The most distinctive residue at this site is a phenylalanine on one of the target's helices, where side chains from the binder's first and third helices converge. The target is an ATP-binding protein, possibly just one domain of it, and the binder is a 63-residue, three-helix minibinder. All structures and effects here are computed, with none measured by experiment.

Target: MNKKGTLTFFCGKMGAGKSTNSKILSIEKNAVLLSEDDWLSAHYPNQINSFDDYIKFSTLIKPFIKSHVQQIINTGTNVVMDFPANTLKQRDWFKQLCTEISCEHELIYLDVSNEKCLSQIAKRRTEQPDRAQFDNEDVFNHVTKFFEPPSANEDLNIIHK

Starting binder: MTALEKIKLMAEFFLDSLSDDGSPVRFAVMNAWFREARKAGLTPSQVIKKIAKVIEEDKEEEK

The predicted pose of the binder on its target:
């Protein structure tokens, strides 16, 4: 009987560095890296031009992605998912995925201070000028209200970084 | 999908898109949306604030 792989997923505030950390950890864990954005780009080139398009196509791919990840994990291979996990509802999807096949998981909470997040946003604004209208403190303050920090009530293996 | 459900998904979308430093698809969608908002004189902060207000008012009504 092969030991099952571990599922790794991420949450964090604006400016916490989720995509960068997922790439680093996938290499360290010798894991298959899945990115929602890469999958949508590959399957629906030039078809996602509105919020309604995003909701439609992201919903269509989720059942297949869930089954596919479960198959990979059952071979003993680790999976790192660069997918949304910033709310309780989003994290529950990952929890159910793992519970159904009795595999281990890790939620990487990029627990970065507000000051550090704002510093990284200011740097990103300079390095990526097409993000300048979004990468500011006022946007950070409002969008952070939507972030739901992970808690012990969720019964998840939370790793603070 | 109800209007409120869509607004909650919009809040998640902004949070996820802005918390991720490499999401070209989500970022392109966000840019297209705010191009239209700018025609109405709205900044990104003002749009996000309006979404937060709707969600807050829904939570108060459920009490």

That phenylalanine is target F146. Mutations always refer to the binder, and target residues are labelled as such. Each variant is built on and compared with the baseline, the best design so far.

## Variant 1

Consider E12N, S23F and F27S, which together are predicted to worsen binding. F27, on helix 2, lies against target D130, R131 and F134, and serine is too small to keep those contacts. N12 also slips away from target T87. The new packing of loop residue F23 on target S19 and D37 apparently cannot compensate.

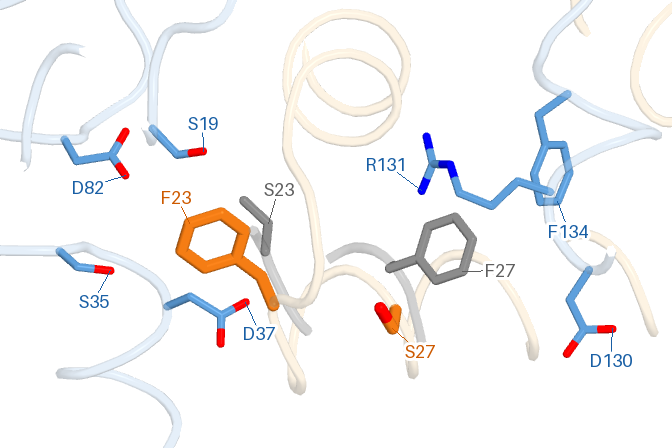
S23F and F27S near target S19, D37, R131 and F134, with old side chains gray, new ones orange and target residues blue. Only one of the repeated predictions is pictured each time, with dashes for its possible hydrogen bonds; the text counts only contacts that most of the models share.

## Variant 2

With L9H, D16H and L18A, all on helix 1, the prediction is much weaker binding. Histidine at 16 gives up the aspartate's hydrogen bonds to target N86 and Q90, while alanine at 18 no longer reaches target F134. Either loss could matter. H9 keeps its contact with target I55.

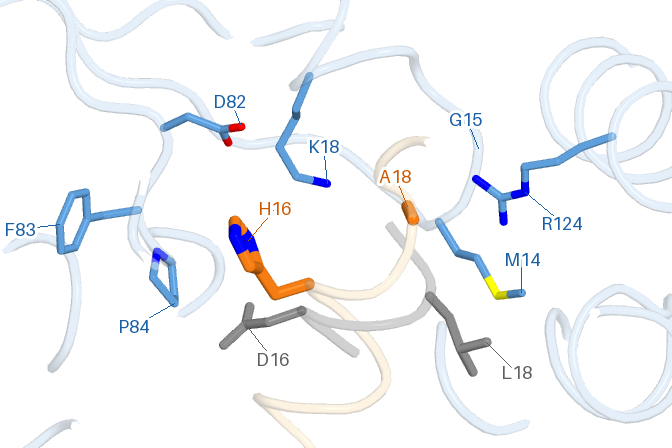
L18A and D16H near target M14, F83, P84 and R124.

## Variant 3

L18H, V25L and P44R likely make a far looser binder. Positions 18 and 44 both lose target F134, plausibly because polar side chains suit that aromatic surface poorly. At the start of helix 2, L25 loses the valine's backbone hydrogen bond to target D37.

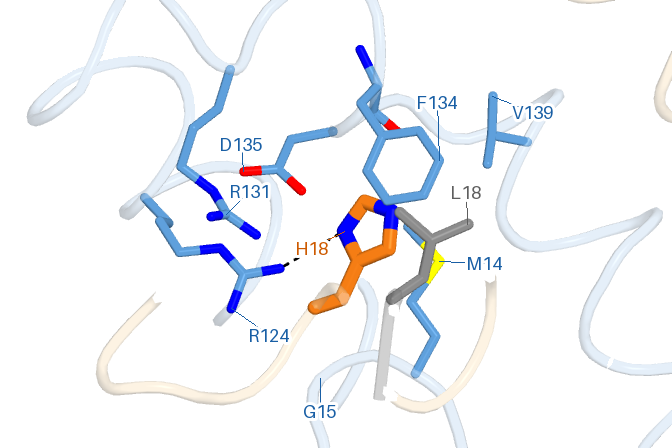
L18H near target M14, R124 and F134.

## Variant 4

Predicted affinity after W33I, S45A and I48L improves. On helix 2, I33 settles against target F51, which the tryptophan only grazed. On helix 3, A45 drops a hydrogen bond to target D138, and L48 keeps target V139 and V143 but loses H142 and F146. Better nonpolar fit at 33 is a plausible but untested explanation. All three mutations enter the baseline.

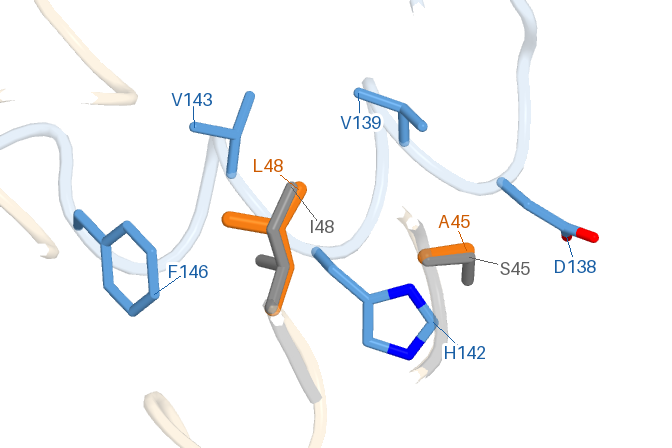
I48L and S45A near target D138, V139, V143 and F146.

## Variant 5

Take A11I, D16N and D21H, which are expected to worsen binding sharply. Asparagine is about aspartate's size but uncharged, and it bonds to target K18 instead of N86 and Q90. I11 still touches target F146, but binder I51 loses that ring, possibly through crowding. H21 adds a backbone hydrogen bond to target S19.

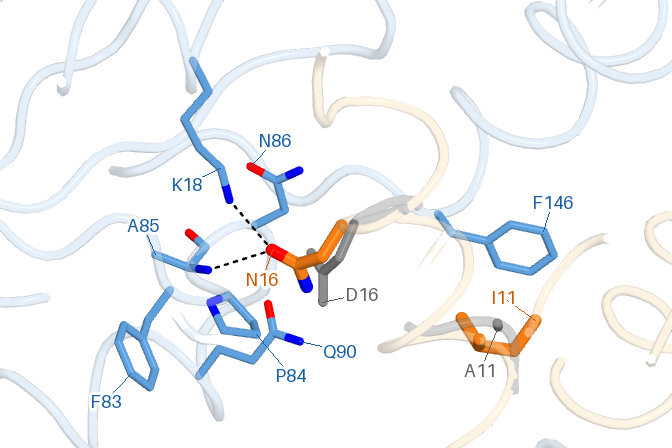
D16N and A11I near target K18, N86, Q90 and F146.

## Variant 6

For F13A, L18M and D20R, the computed result is much weaker binding. Removing the ring at 13 loses target Y54, M18 loses target V143, and binder D16 loses its usual hydrogen bonds. In the loop, R20 forms salt bridges with target D37 and D82, though it also approaches the positive target K18. Attractive new charge pairs do not rescue this combination.

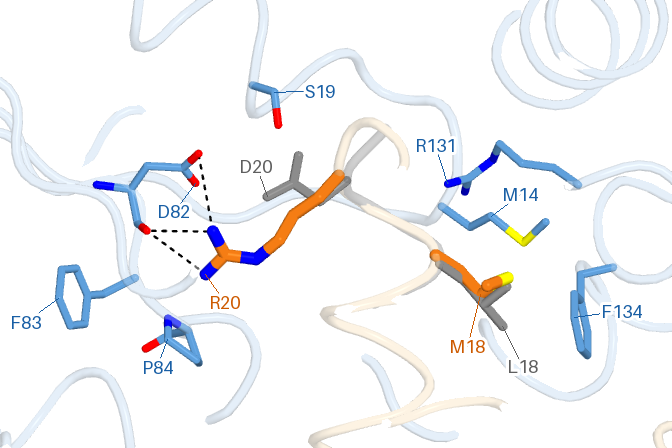
D20R and L18M near target M14, D82, R131 and F134.

## Variant 7

K6T, M30F and A52G probably loosen binding. K6, early in helix 1, rests its long chain on target F51 and pairs its charge with target D52, and threonine does neither well. Glycine at 52 nearly loses target F146 and generally destabilizes helices. F30 simply keeps the contact with target F134.

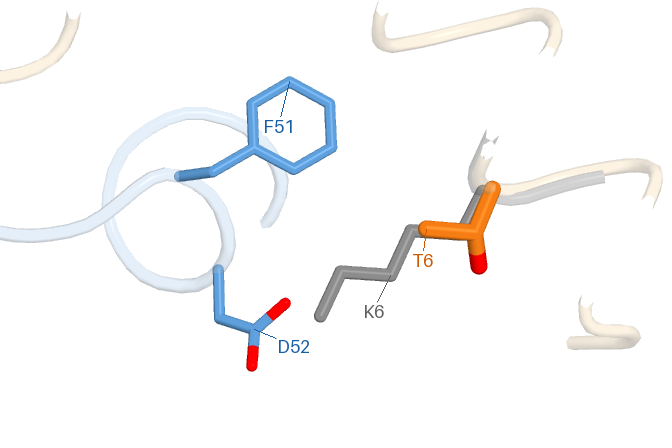
K6T beside target F51 and D52.

## Variant 8

After K6M, V25A and A52T, predicted affinity falls. Methionine preserves the packing on target F51 but cannot form the salt bridge. A25 keeps its backbone hydrogen bond while losing the packing on target D37, L40 and S41. These losses seem to outweigh T52's added contact with target K145.

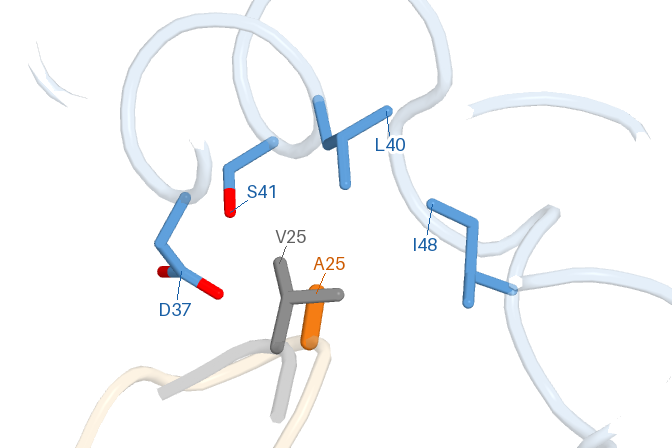
V25A near target D37, L40, S41 and I48.

## Variant 9

Consider E12Y, L18M and L48F, which lower modelled affinity. Y12 stays on target T87, M18 trades target V143 for V139 and adds a backbone bond to G15, and F48 gains target H142. Elsewhere, binder R26 loses its backbone bond to target D37. The contacts give no clear explanation.

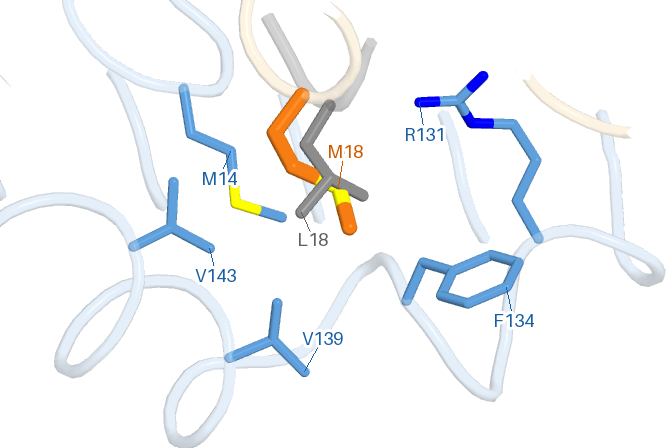
L18M near target M14, F134, V139 and V143.

## Variant 10

The prediction for L18M, R26L and P44L is weaker binding. Leucine at 26, on helix 2, packs on target Y54 but sacrifices arginine's salt bridge with target E36. M18 again trades target V143 for V139, and L44 trades target Q133 for V139. The lost charge pair may contribute.

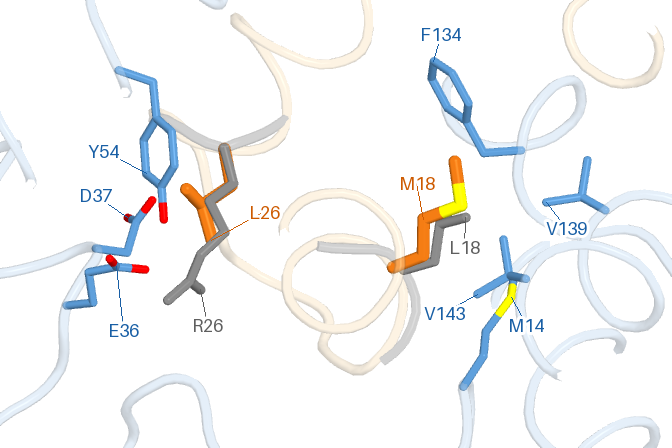
L18M and R26L near target M14, E36, Y54 and F134.

## Variant 11

F14L, P24G and A52Y likely give a tighter binder. Tyrosine at 52, on helix 3, covers target K145 as well as F146, while positions 14 and 24 remain peripheral. Threonine reached both residues in variant 8, so any advantage may lie in the ring's broader surface. Binder E12 also gains a hydrogen bond to target T87. All three mutations join the baseline, with the credit unresolved.

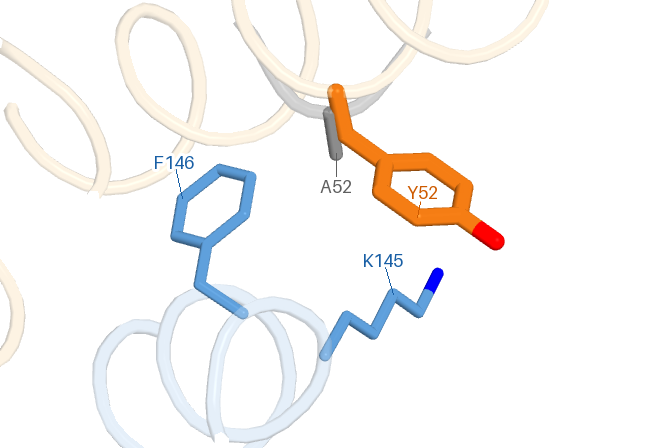
A52Y beside target K145 and F146.

## Variant 12

Expected affinity after K6L, A11L and D21G is reduced. Leucine at 6 loses the salt bridge with target D52 and most contact with F51. In the loop, G21 gives up packing on target R124 and a backbone bond to Q128. L11 stays on target F146.

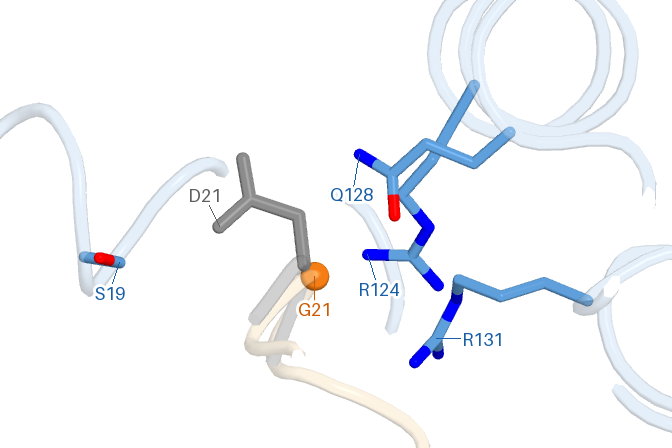
D21G near target R124, Q128 and R131.

## Variant 13

Take L15A, D20E and F27E, which are predicted to weaken binding. L15, on helix 1, nestles among target N86, V143, F146 and F147, and alanine loses V143 and F147. E27 retains only target F134. E20 leaves the nearby negative charges but forfeits backbone bonds to target R124 and R131. Lost nonpolar packing is a likely cost.

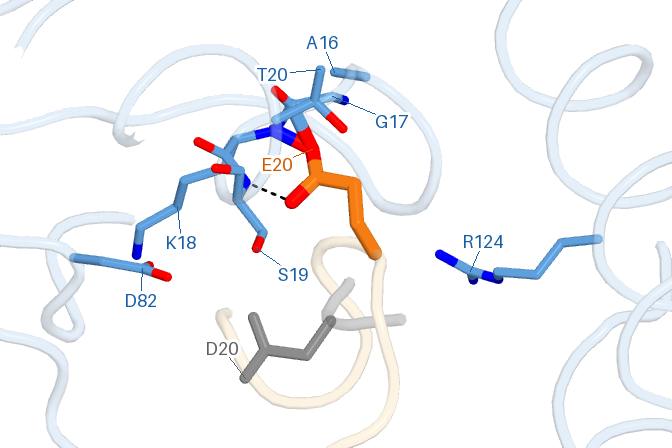
D20E near target G17, S19, D82 and R124.

## Variant 14

With V25T, R26H and V29A, computed binding is about unchanged, and the baseline stays. Threonine keeps valine's branched shape and adds hydrogen bonds to target S41, while histidine replaces the salt bridge to target E36 with a hydrogen bond. Such contacts may offset A29's retreat from target F51 and Y54, and the loss of binder D16's usual hydrogen bonds.

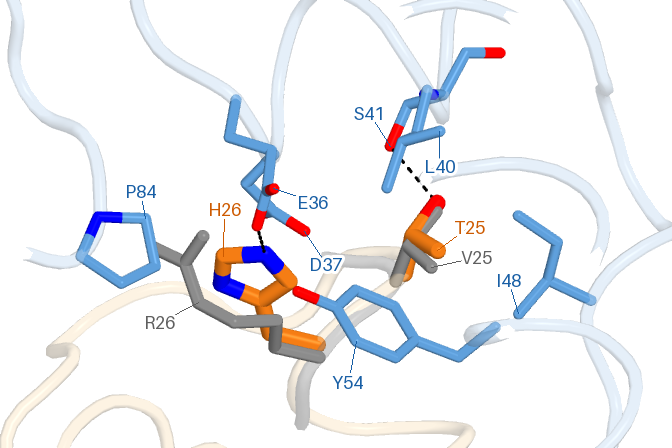
V25T and R26H near target E36, D37, S41 and Y54.

## Variant 15

E12N, L14I and L15I likely loosen binding a great deal. N12 loses the hydrogen bond to target T87 and the packing on Q90. I15 keeps its nonpolar partners but loses target N86, and I14 stays peripheral. Adjacent isoleucines, branching close to the backbone, may strain helix 1, since the contacts alone hardly explain so large a drop.

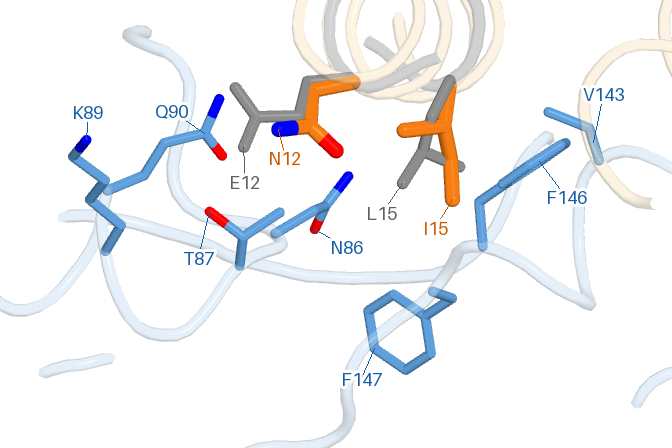
L15I and E12N near target N86, T87, Q90 and F146.

## Variant 16

Predicted affinity after V29F, I33V and R38Y drops steeply. Phenylalanine at 29 seems too bulky for the valine's niche, losing target I48 and Y54 while picking up N49. The shorter V33 no longer reaches target F51. Position 38 has no lasting target contact either way.

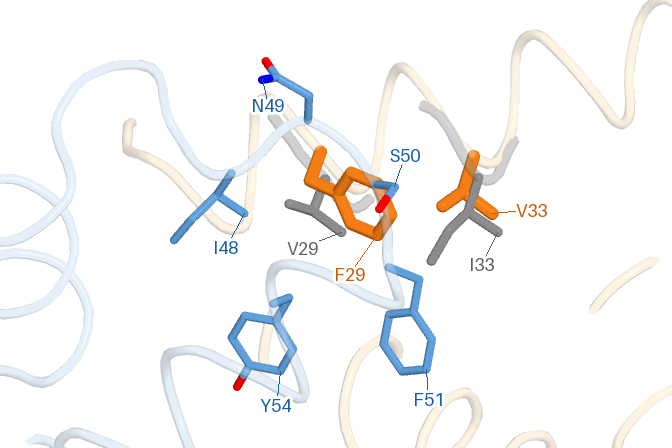
V29F and I33V near target I48, F51 and Y54.

## Variant 17

Consider E12K, F13V and V25W, which are expected to worsen binding greatly. K12 loses the bond to target T87 and puts a positive charge near target K89. V13 still touches target F51 and Y54, but with a smaller side chain. W25 spreads onto target E36 and Y54, yet binder R26 and V29 each lose a contact, suggesting crowding.

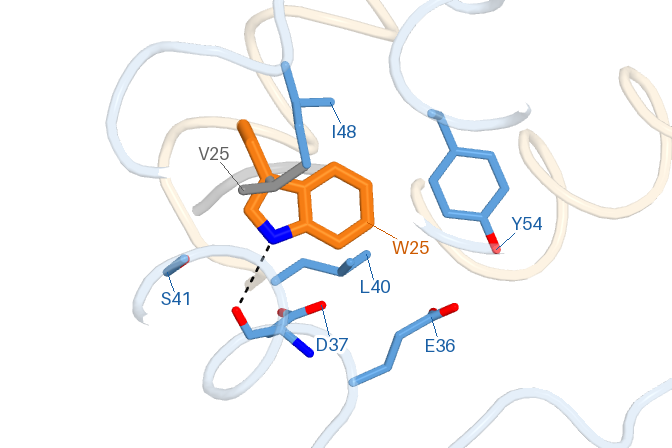
V25W near target E36, D37, S41 and Y54.

## Variant 18

For E12K, F13Y and D16N, the prediction is far weaker binding. K12 again sits near target K89, and N16 lacks the bonds to target N86 and Q90. Y13 keeps the phenylalanine's partners, so suspicion falls mainly on removing both acidic side chains.

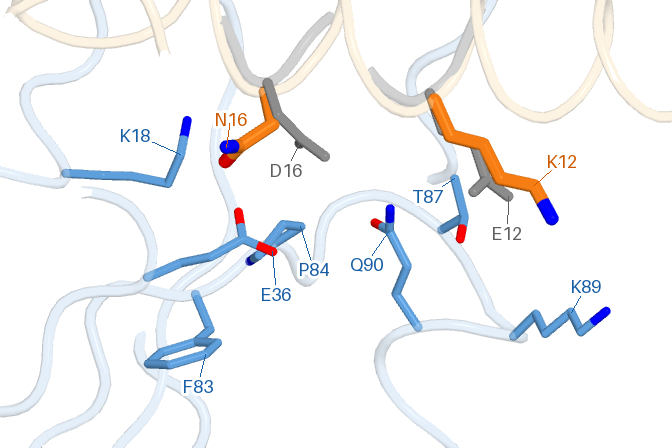
D16N and E12K near target P84, T87, K89 and Q90.

## Variant 19

F13Y, L18H and I55Y probably make a much looser binder. H18 loses target V139, V143 and the backbone bond to R124, again suggesting a poor fit for histidine. Y13 keeps its partners, though neighbouring binder E12 and D16 lose hydrogen bonds. On helix 3, Y55 gains target F146 and a hydrogen bond to E148, apparently too little in return.

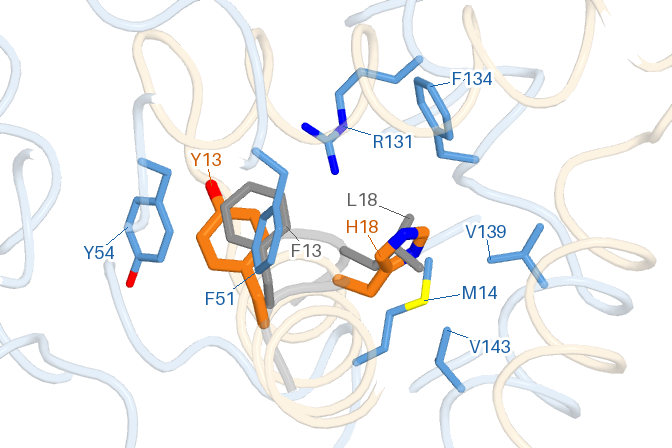
L18H and F13Y near target M14, F51, Y54 and F134.

## What this target wants

The best design is variant 11, carrying F14L, P24G, W33I, S45A, I48L and A52Y. It is predicted to bind better than the start, with a confidently modelled interface.

Final binder: MTALEKIKLMAEFLLDSLSDDGSGVRFAVMNAIFREARKAGLTPAQVLKKIYKVIEEDKEEEK

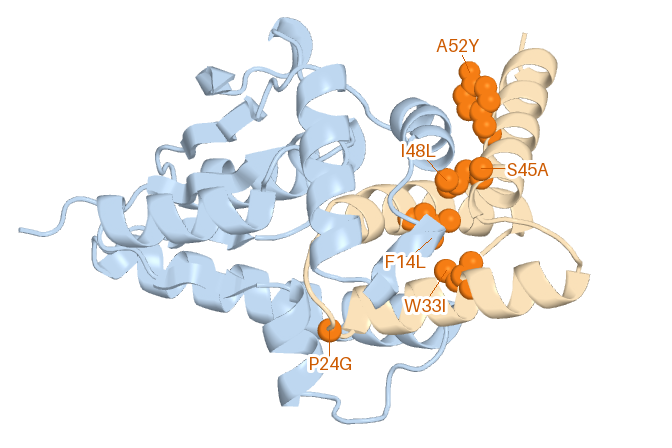
The final complex, with the target pale blue, the binder pale orange and side chains that differ from the start as orange spheres.

Mutations always came in groups, so preferences at single positions are inferences. The predictions favor well-fitted nonpolar side chains around the target's phenylalanines. Binder F13, V29 and I33 cover target F51, binder L18 and F27 meet target F134, and binder L15, L48 and Y52 surround target F146. Leucine looks best at 18, where alanine, histidine and methionine all appear only in variants predicted to be weaker.

Among polar contacts, the predictions favor lysine at 6 for target D52, glutamate at 12 for target T87, and aspartate at 16 for target N86 and Q90. Position 26 suits arginine, or perhaps histidine, facing target E36, and position 25 suits a compact branched residue such as valine or threonine.

They disfavor a positive charge at 12, shrinking 13, 15 or 27, and bulky rings at 25 or 29. Added contacts often come with weaker predicted binding, so check what a new side chain costs its neighbours.